The target is a MerR family transcriptional regulator from Deminuibacter soli, or possibly one domain of it: MVNIPNDDELYEKQYYPISTVAGWFNVNTSLLRYWENEFDILRPRKNKKGDRLFRPEDIKNLQVIYHLLRQRKFTIEGAKEYLKGNKKKADTHTQLVYSLTKLRSFLLEMKSNLQA

The starting design is a 92-residue minibinder: PSKREEREERDEEEREREREERRRETRDRSSPRSIRRLIRKVIDEVDDVIDEILEVISNDHGDDDKDLLRLLKNLLKILKKFLDLIKKLEKN

Modelled complex:
């Protein structure tokens, strides 16, 4: 399950290392590097050592990529084509799915606690 | 005391127990247990509407905005019912 800090906390830092971001998305860092190579909306900076540093904007775009590939089951090429004409729609749907999934998890946990 | 008086006393005690039982049943419908059961049911309704919204998003091929707006309005209505039940539970 994707678990990213809320926007207030996310935008407090300029950069996040790839290991932290991979943890939030529950994926391997190798997958994030692969998605970076495939999707030009991901433009993390590299420090002098070559470490990838993700900005909050990169993390938001990563949410969109995750939504298309893992939740809507697009192929890589299908997701690229979809984003050419549908970026704003993808942004809106991605945030809606994320928020509703978090709401569902909260309510299901509450339901379980009410029965106990 | 006569046997008649004892019978009348038992009958009155039985009527009083029946009246007390009716009061308990009415009170139990507003009990914390009844409110918790309604909350669980409303959570299931929210979950169902969330599924419908996610389905619309997954199958979207164009003009889904009216369907999403309708479903989101329904979700908000059900969430308001949920919050009202939470308030009742906290007061009890």
């Amino acid at each position: 399950m994707v678990n990213i800090p809320n926007d207030d906390e996310l935008y407090e830092k300029q950069y996040y290392p790839i290991s932290t971001v991979a943890g939030w998305f529950n994926v391997n860092t190798s997958l994030l590097r692969y998605w970076e190579n495939e999707f030009d909306i991901l433009r993390p900076r590299k420090n002098k050592k070559g470490d990838r540093l993700f900005r909050p904007e990169d993390i938001k775009n990563l949410q969109v990529i995750y939504h298309l590939l893992r939740q809507r089951k697009f192929t890589i090429e299908g997701a690229k084509e979809y984003l050419k004409g549908n970026k704003k729609k993808a942004d809106t749907h991605t945030q809606l799915v994320y928020s509703l999934t978090k709401l569902r998890s909260f309510l299901l946990e509450m339901k379980s606690n009410l029965q106990a | 005391p006569s046997k008649r008086e004892e019978r009348e006393e038992r009958d009155e005690e039985e009527r009083e127990r029946e009246r007390e039982e009716r009061r308990r049943e009415t009170r139990d419908r507003s009990s914390p247990r009844s409110i918790r059961r309604l909350i669980r049911k409303v959570i299931d309704e929210v979950d169902d509407v969330i599924d419908e919204i996610l389905e619309v998003i997954s199958n979207d091929h164009g003009d889904d905005d009216k369907d999403l707006l309708r479903l989101l309005k329904n979700l908000l209505k059900i969430l308001k019912k949920f919050l009202d039940l939470i308030k009742k539970l906290e007061k009890n």

The site is mostly helical. The target presents a nonpolar stripe of L96, V97, L100, L103, L107, M110 and L114, flanked by positively charged R104 and K111. The binder lays its second helix along this stripe, with support from its third. Every structure and outcome here is computed, and none has been measured. Each step is compared with the parent, the best design so far.

Q: What happens when I39L, D51Y and L79T are made together?

A: Predicted affinity decreases sharply. L39 still rests on the target's L114, but Y51 gives up the salt bridge to target R104, and the smaller, polar T79 loses hold of target L103. Either loss could matter, and this step cannot separate them.

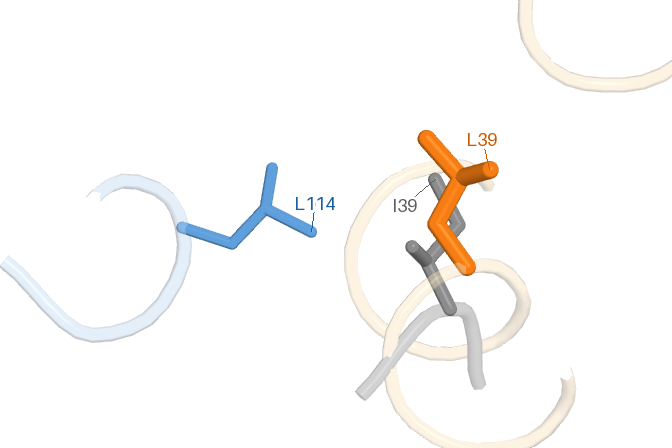
I39L beside target L114, with the old side chain gray, the new one orange and target residues blue, as in all the close-ups. Throughout, dashed lines are the polar contacts of just the one model drawn; a bond that most other predictions lack is treated as absent in the text.

Q: What does I53E do in the second helix?

A: The variant is predicted to bind far worse. Glutamate still lies against the target's L100, as isoleucine did, but the likely cost is pressing a charge onto a greasy surface. Farther along, binder R40 loses contact with target L114 and Q115.

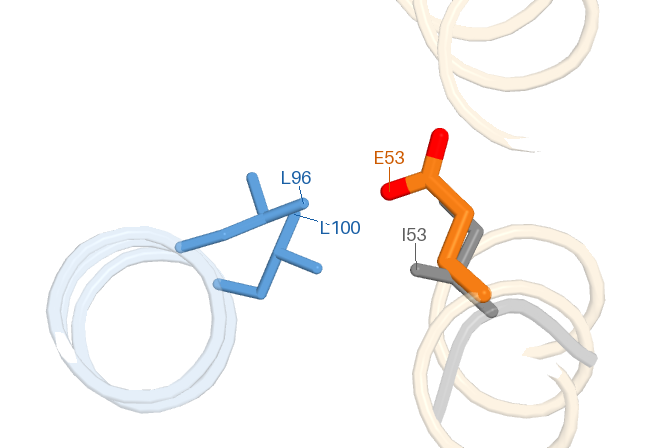
I53E with target L96 and L100.

Q: How does L79I fare in the third helix?

A: The prediction is about level with the parent. Leucine sat against the target's L103, while isoleucine only grazes it. A looser fit seems acceptable here, at least with a similar hydrophobic side chain.

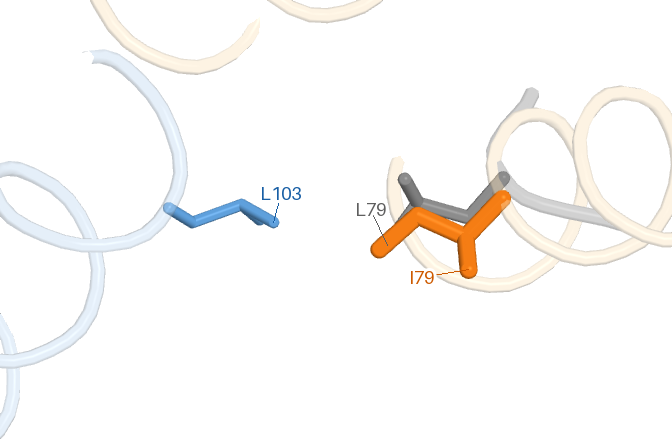
L79I next to target L103.

Q: What about D47A, D51S and D64P?

A: The trio comes out far behind in the prediction. A47 touches the target's R104 and S51 hydrogen-bonds to it, but both salt bridges to that arginine are gone. P64, in a loop, only brushes the target. The binder also loses its D60 salt bridge to target K89 and its L79 contact with target L103, so no single cause stands out.

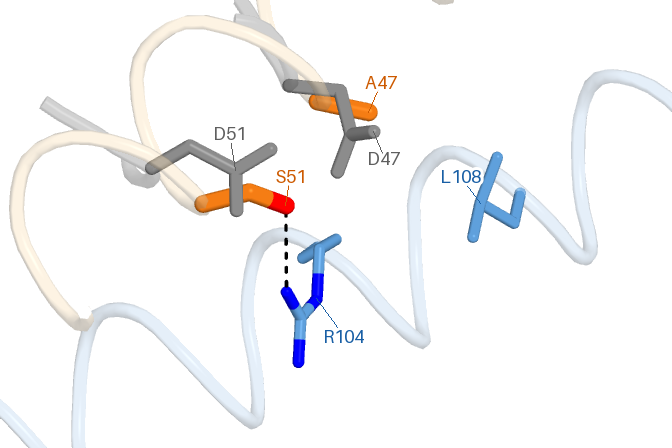
D47A and D51S with target R104 and L108.

Q: What comes of L75Y?

A: It is predicted to impair binding severely, and the binder can no longer be placed with confidence. The original leucine, in the third helix, lies just within reach of the target's L100. A bulky tyrosine may crowd the space between the helices.

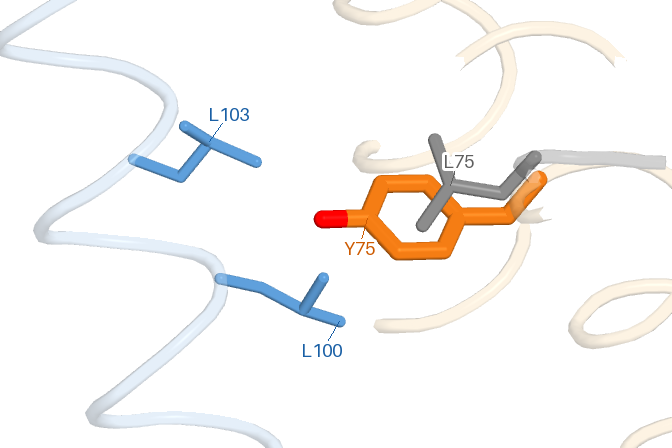
L75Y near target L100 and L103.

Q: How do R40H, D47E and D64W do as a set?

A: They are greatly inferior by the score, with no reliable placement on the target. In the parent, R40 lies against target K111, L114 and Q115, D47 pairs with target R104, and D64 skims target H93. Without a trustworthy structure, the contacts cannot say which change is responsible.

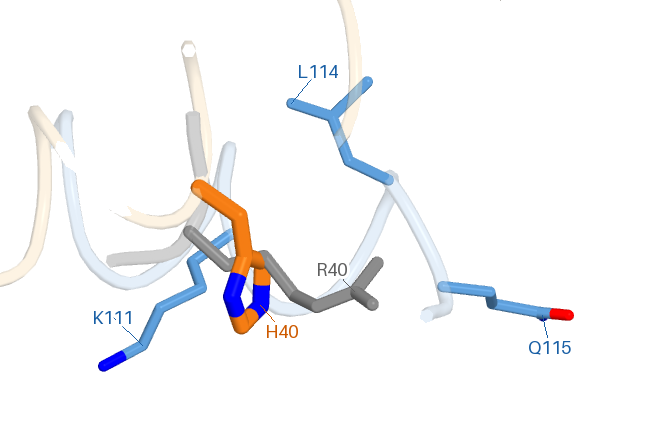
R40H with target K111, L114 and Q115.

Q: What is the effect of D51N?

A: Predicted affinity hardly moves. Asparagine replaces the salt bridge to the target's R104 with a hydrogen bond, and binder D47 loses its backbone hydrogen bond to the same residue. The charge at position 51 appears dispensable in this setting.

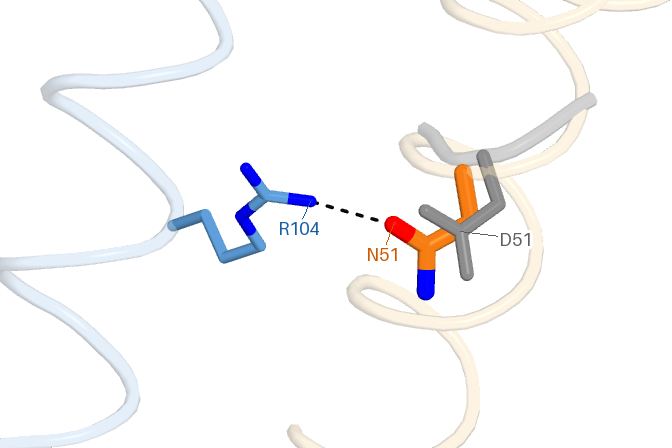
D51N facing target R104.

Q: What follows from D44R, D47P and L89M?

A: Predicted binding is much worse. R44 loses the salt bridge to the target's K111 and puts like charges near each other. P47 trades pairing with target R104 for contact with L107 and L108, though proline tends to distort a helix. M89 makes no lasting contact. Binder residues 36, 39 and 40 all let go of target L114, suggesting that this end of the helix shifts.

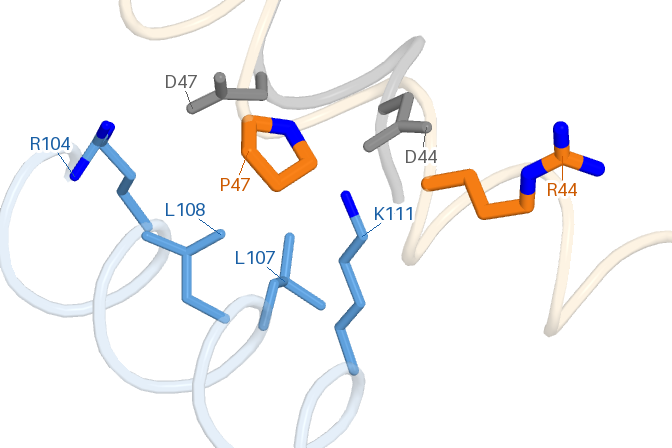
D47P and D44R with target R104, L107, L108 and K111.

Q: Where does S58A leave the design?

A: It ties, roughly, with the parent in the prediction. Serine and alanine both just reach the target's R72, so the hydroxyl probably contributes little. Binder D60 gains contact with R72, while binder R40 slips off target Q115.

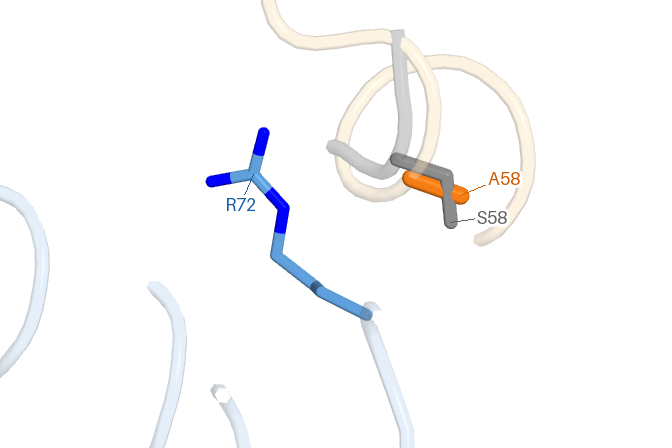
S58A near target R72.

Q: What do I43V, I50L and L54G do together?

A: Predicted affinity falls steeply, and the binding arrangement becomes uncertain. All three positions sit on the stripe: I43 against target L107 and K111, I50 against L100, L103 and R104, and L54 against V97. Shrinking two side chains and reshaping the third plausibly spoils the fit, and glycine also tends to weaken helices.

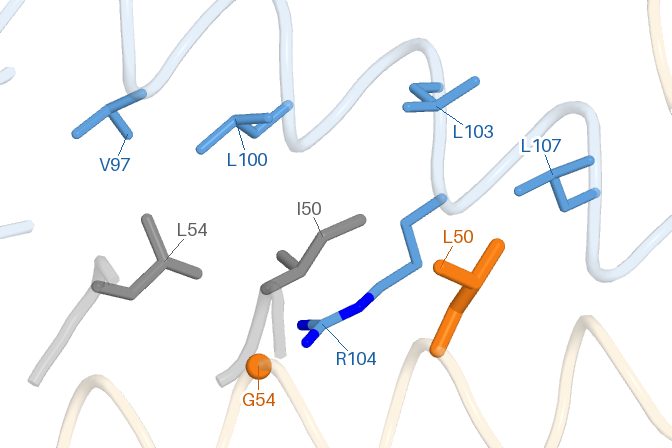
I50L and L54G, with the variant laid onto the earlier design's pose, beside target V97, L100, L103, R104 and L107.

Q: And D11A, R17L and D47V?

A: The score is essentially unchanged. Positions 11 and 17, in the first helix, have no stable target contact before or after. V47 gives up the salt bridge and backbone hydrogen bond to the target's R104 and instead nestles against R104 and L108. Nonpolar contact may make up for the lost polar bonds.

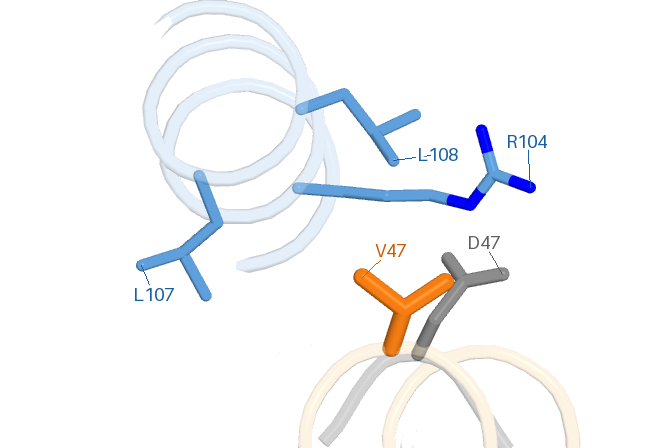
D47V with target R104, L107 and L108.

Q: How does the binder respond to I43R, D44W and I50V?

A: It falls far behind in the prediction, with no dependable model of the complex. The changes put a charge where I43 met the target's L107, remove the acidic partner of target K111, and shorten the central I50. Each is a plausible liability, but none is tested alone.

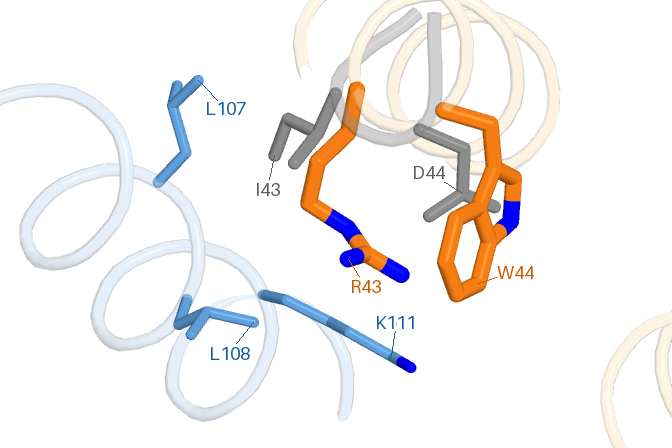
I43R and D44W with target L107, L108 and K111.

Q: What is the result of L38F, R40V and S58N?

A: Predicted affinity increases, and this variant becomes the parent. V40 keeps arginine's contacts with the target's K111, L114 and Q115, perhaps benefiting from the removal of a positive charge beside K111. N58 grazes target Q71 and R72, and position 38 has no steady target contact with either side chain. Binder I43 also gains contact with target M110. The credit belongs to the three changes as a group.

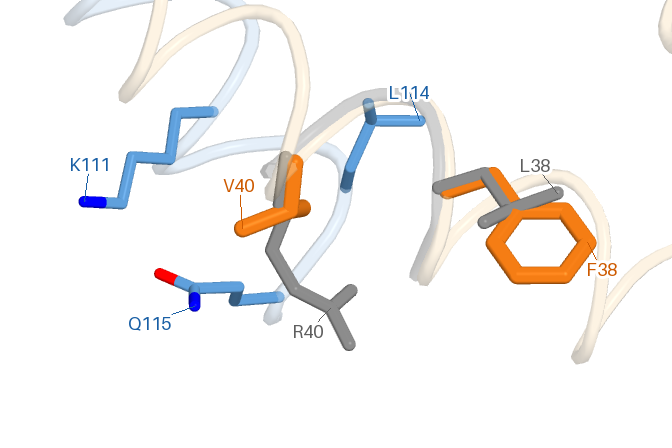
R40V and L38F, with target K111, L114 and Q115.

Q: What does D51S do to this parent?

A: Predicted binding stays about the same. Serine hydrogen-bonds to the target's R104 in place of the salt bridge, so a small polar group seems sufficient. This suggests that D51S alone does not explain the decline when it accompanied D47A and D64P.

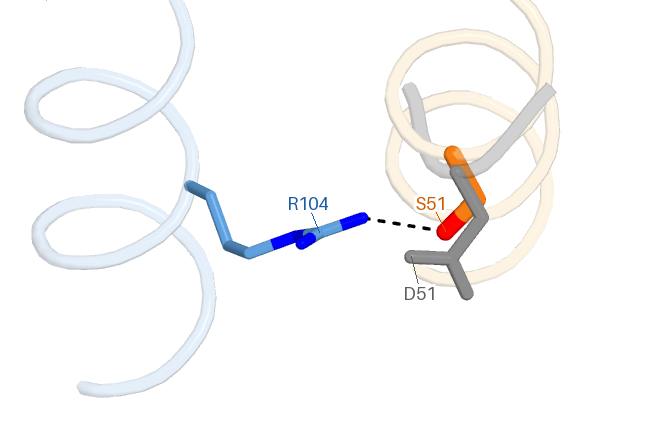
D51S facing target R104.

Q: How does D51N behave in the same background?

A: Again the prediction shows no real difference. N51 hydrogen-bonds to the target's R104, and binder D47 loses its backbone hydrogen bond as before. Both neutral replacements at 51 are tolerated with D47 still nearby to supply a charge.

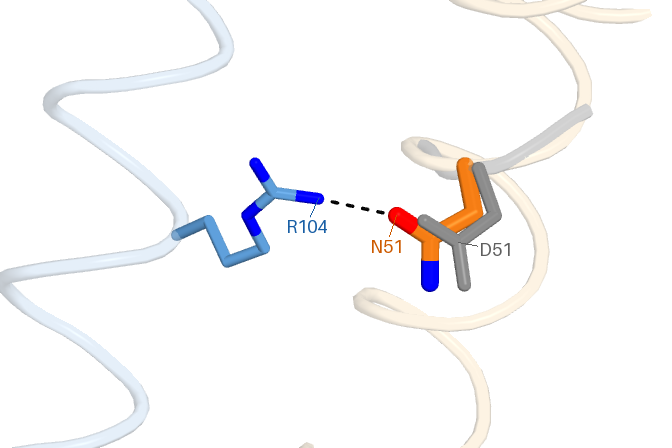
D51N with target R104.

Q: What about D47V by itself?

A: It is predicted to improve binding, and it is carried forward. Valine exchanges aspartate's polar bonds for snug contact with the target's R104 and L108, probably exploiting the leucine and the arginine's nonpolar stem. Binder D51 keeps its salt bridge and now also leans on R104, while N58 settles against target Q71. The earlier variant containing D47V was only level, so its companion changes or its different parent may have masked the benefit.

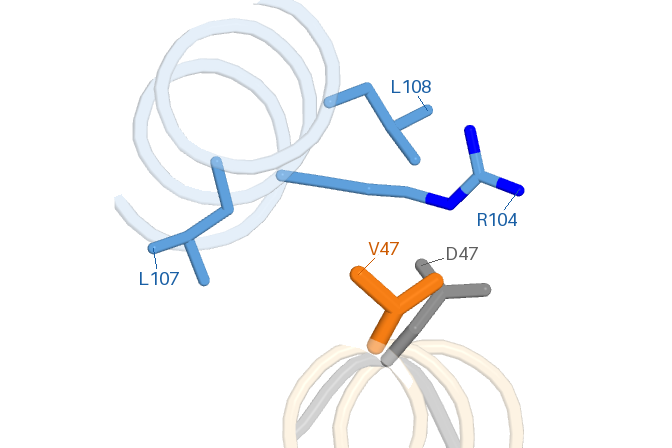
D47V beside target R104, L107 and L108.

Q: What does I39L do alone?

A: It comes out even in the prediction. Both side chains rest on the target's L114, which seems to accept either shape. That points toward D51Y, L79T or their combination as the trouble in the first step, although the parent has since changed.

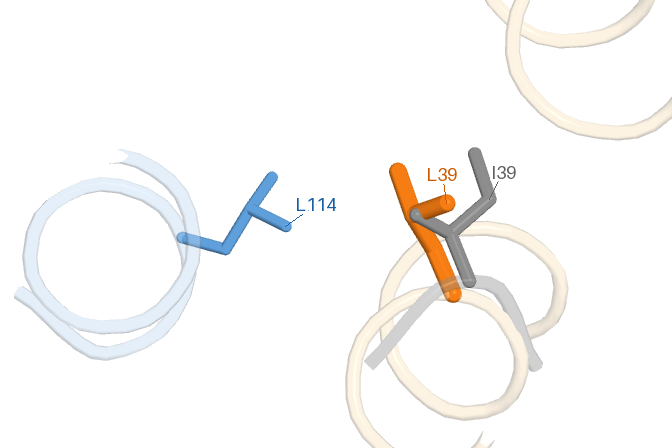
I39L against target L114.

Q: What is the effect of R27S?

A: Predicted affinity holds steady. Neither arginine nor serine at this first-helix position keeps any contact with the target, so the parent stands.

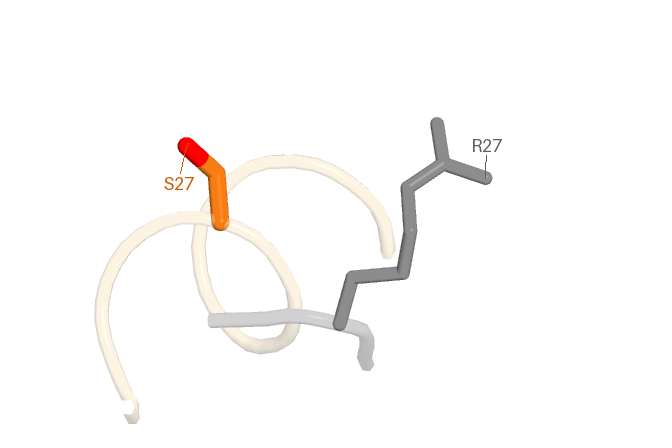
R27S, with the old binder laid onto the new pose and no target residue close enough to draw.

The best design carries L38F, R40V, D47V and S58N. It is predicted to bind better than the start, with a confidently modelled interface: PSKREEREERDEEEREREREERRRETRDRSSPRSIRRFIVKVIDEVVDVIDEILEVINNDHGDDDKDLLRLLKNLLKILKKFLDLIKKLEKN

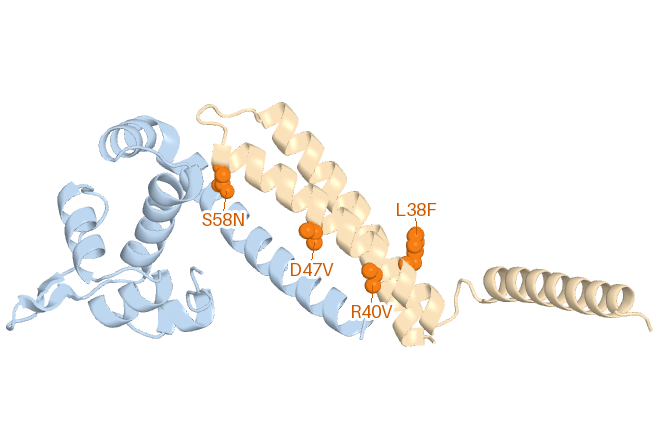
The final complex, with the target pale blue, the binder pale orange and side chains that differ from the start as orange spheres.

The predictions favor a continuous hydrophobic face along the target's stripe. Binder I39, I43, V46, I50, I53, L54 and I57 cover it from L114 to L96, backed by L72, L79 and F82 in the third helix. Leucine and isoleucine both serve at positions 39 and 79.

At the edges, the predictions favor valine at 47, against target R104 and L108. Valine also fits at 40, though it arrives only alongside F38 and N58. Position 51 suits a small polar partner for R104, with serine and asparagine tested only while D47 is present. D44 retains its salt bridge to target K111, and both variants that replace it score far worse, each with other changes. The first-helix positions tried appear to matter little.

The clearest things to avoid are a negative charge at 53 and a bulky tyrosine at 75. Combined changes also argue, less directly, against shrinking or charging the hydrophobic core and against placing proline or glycine in the main binding helix.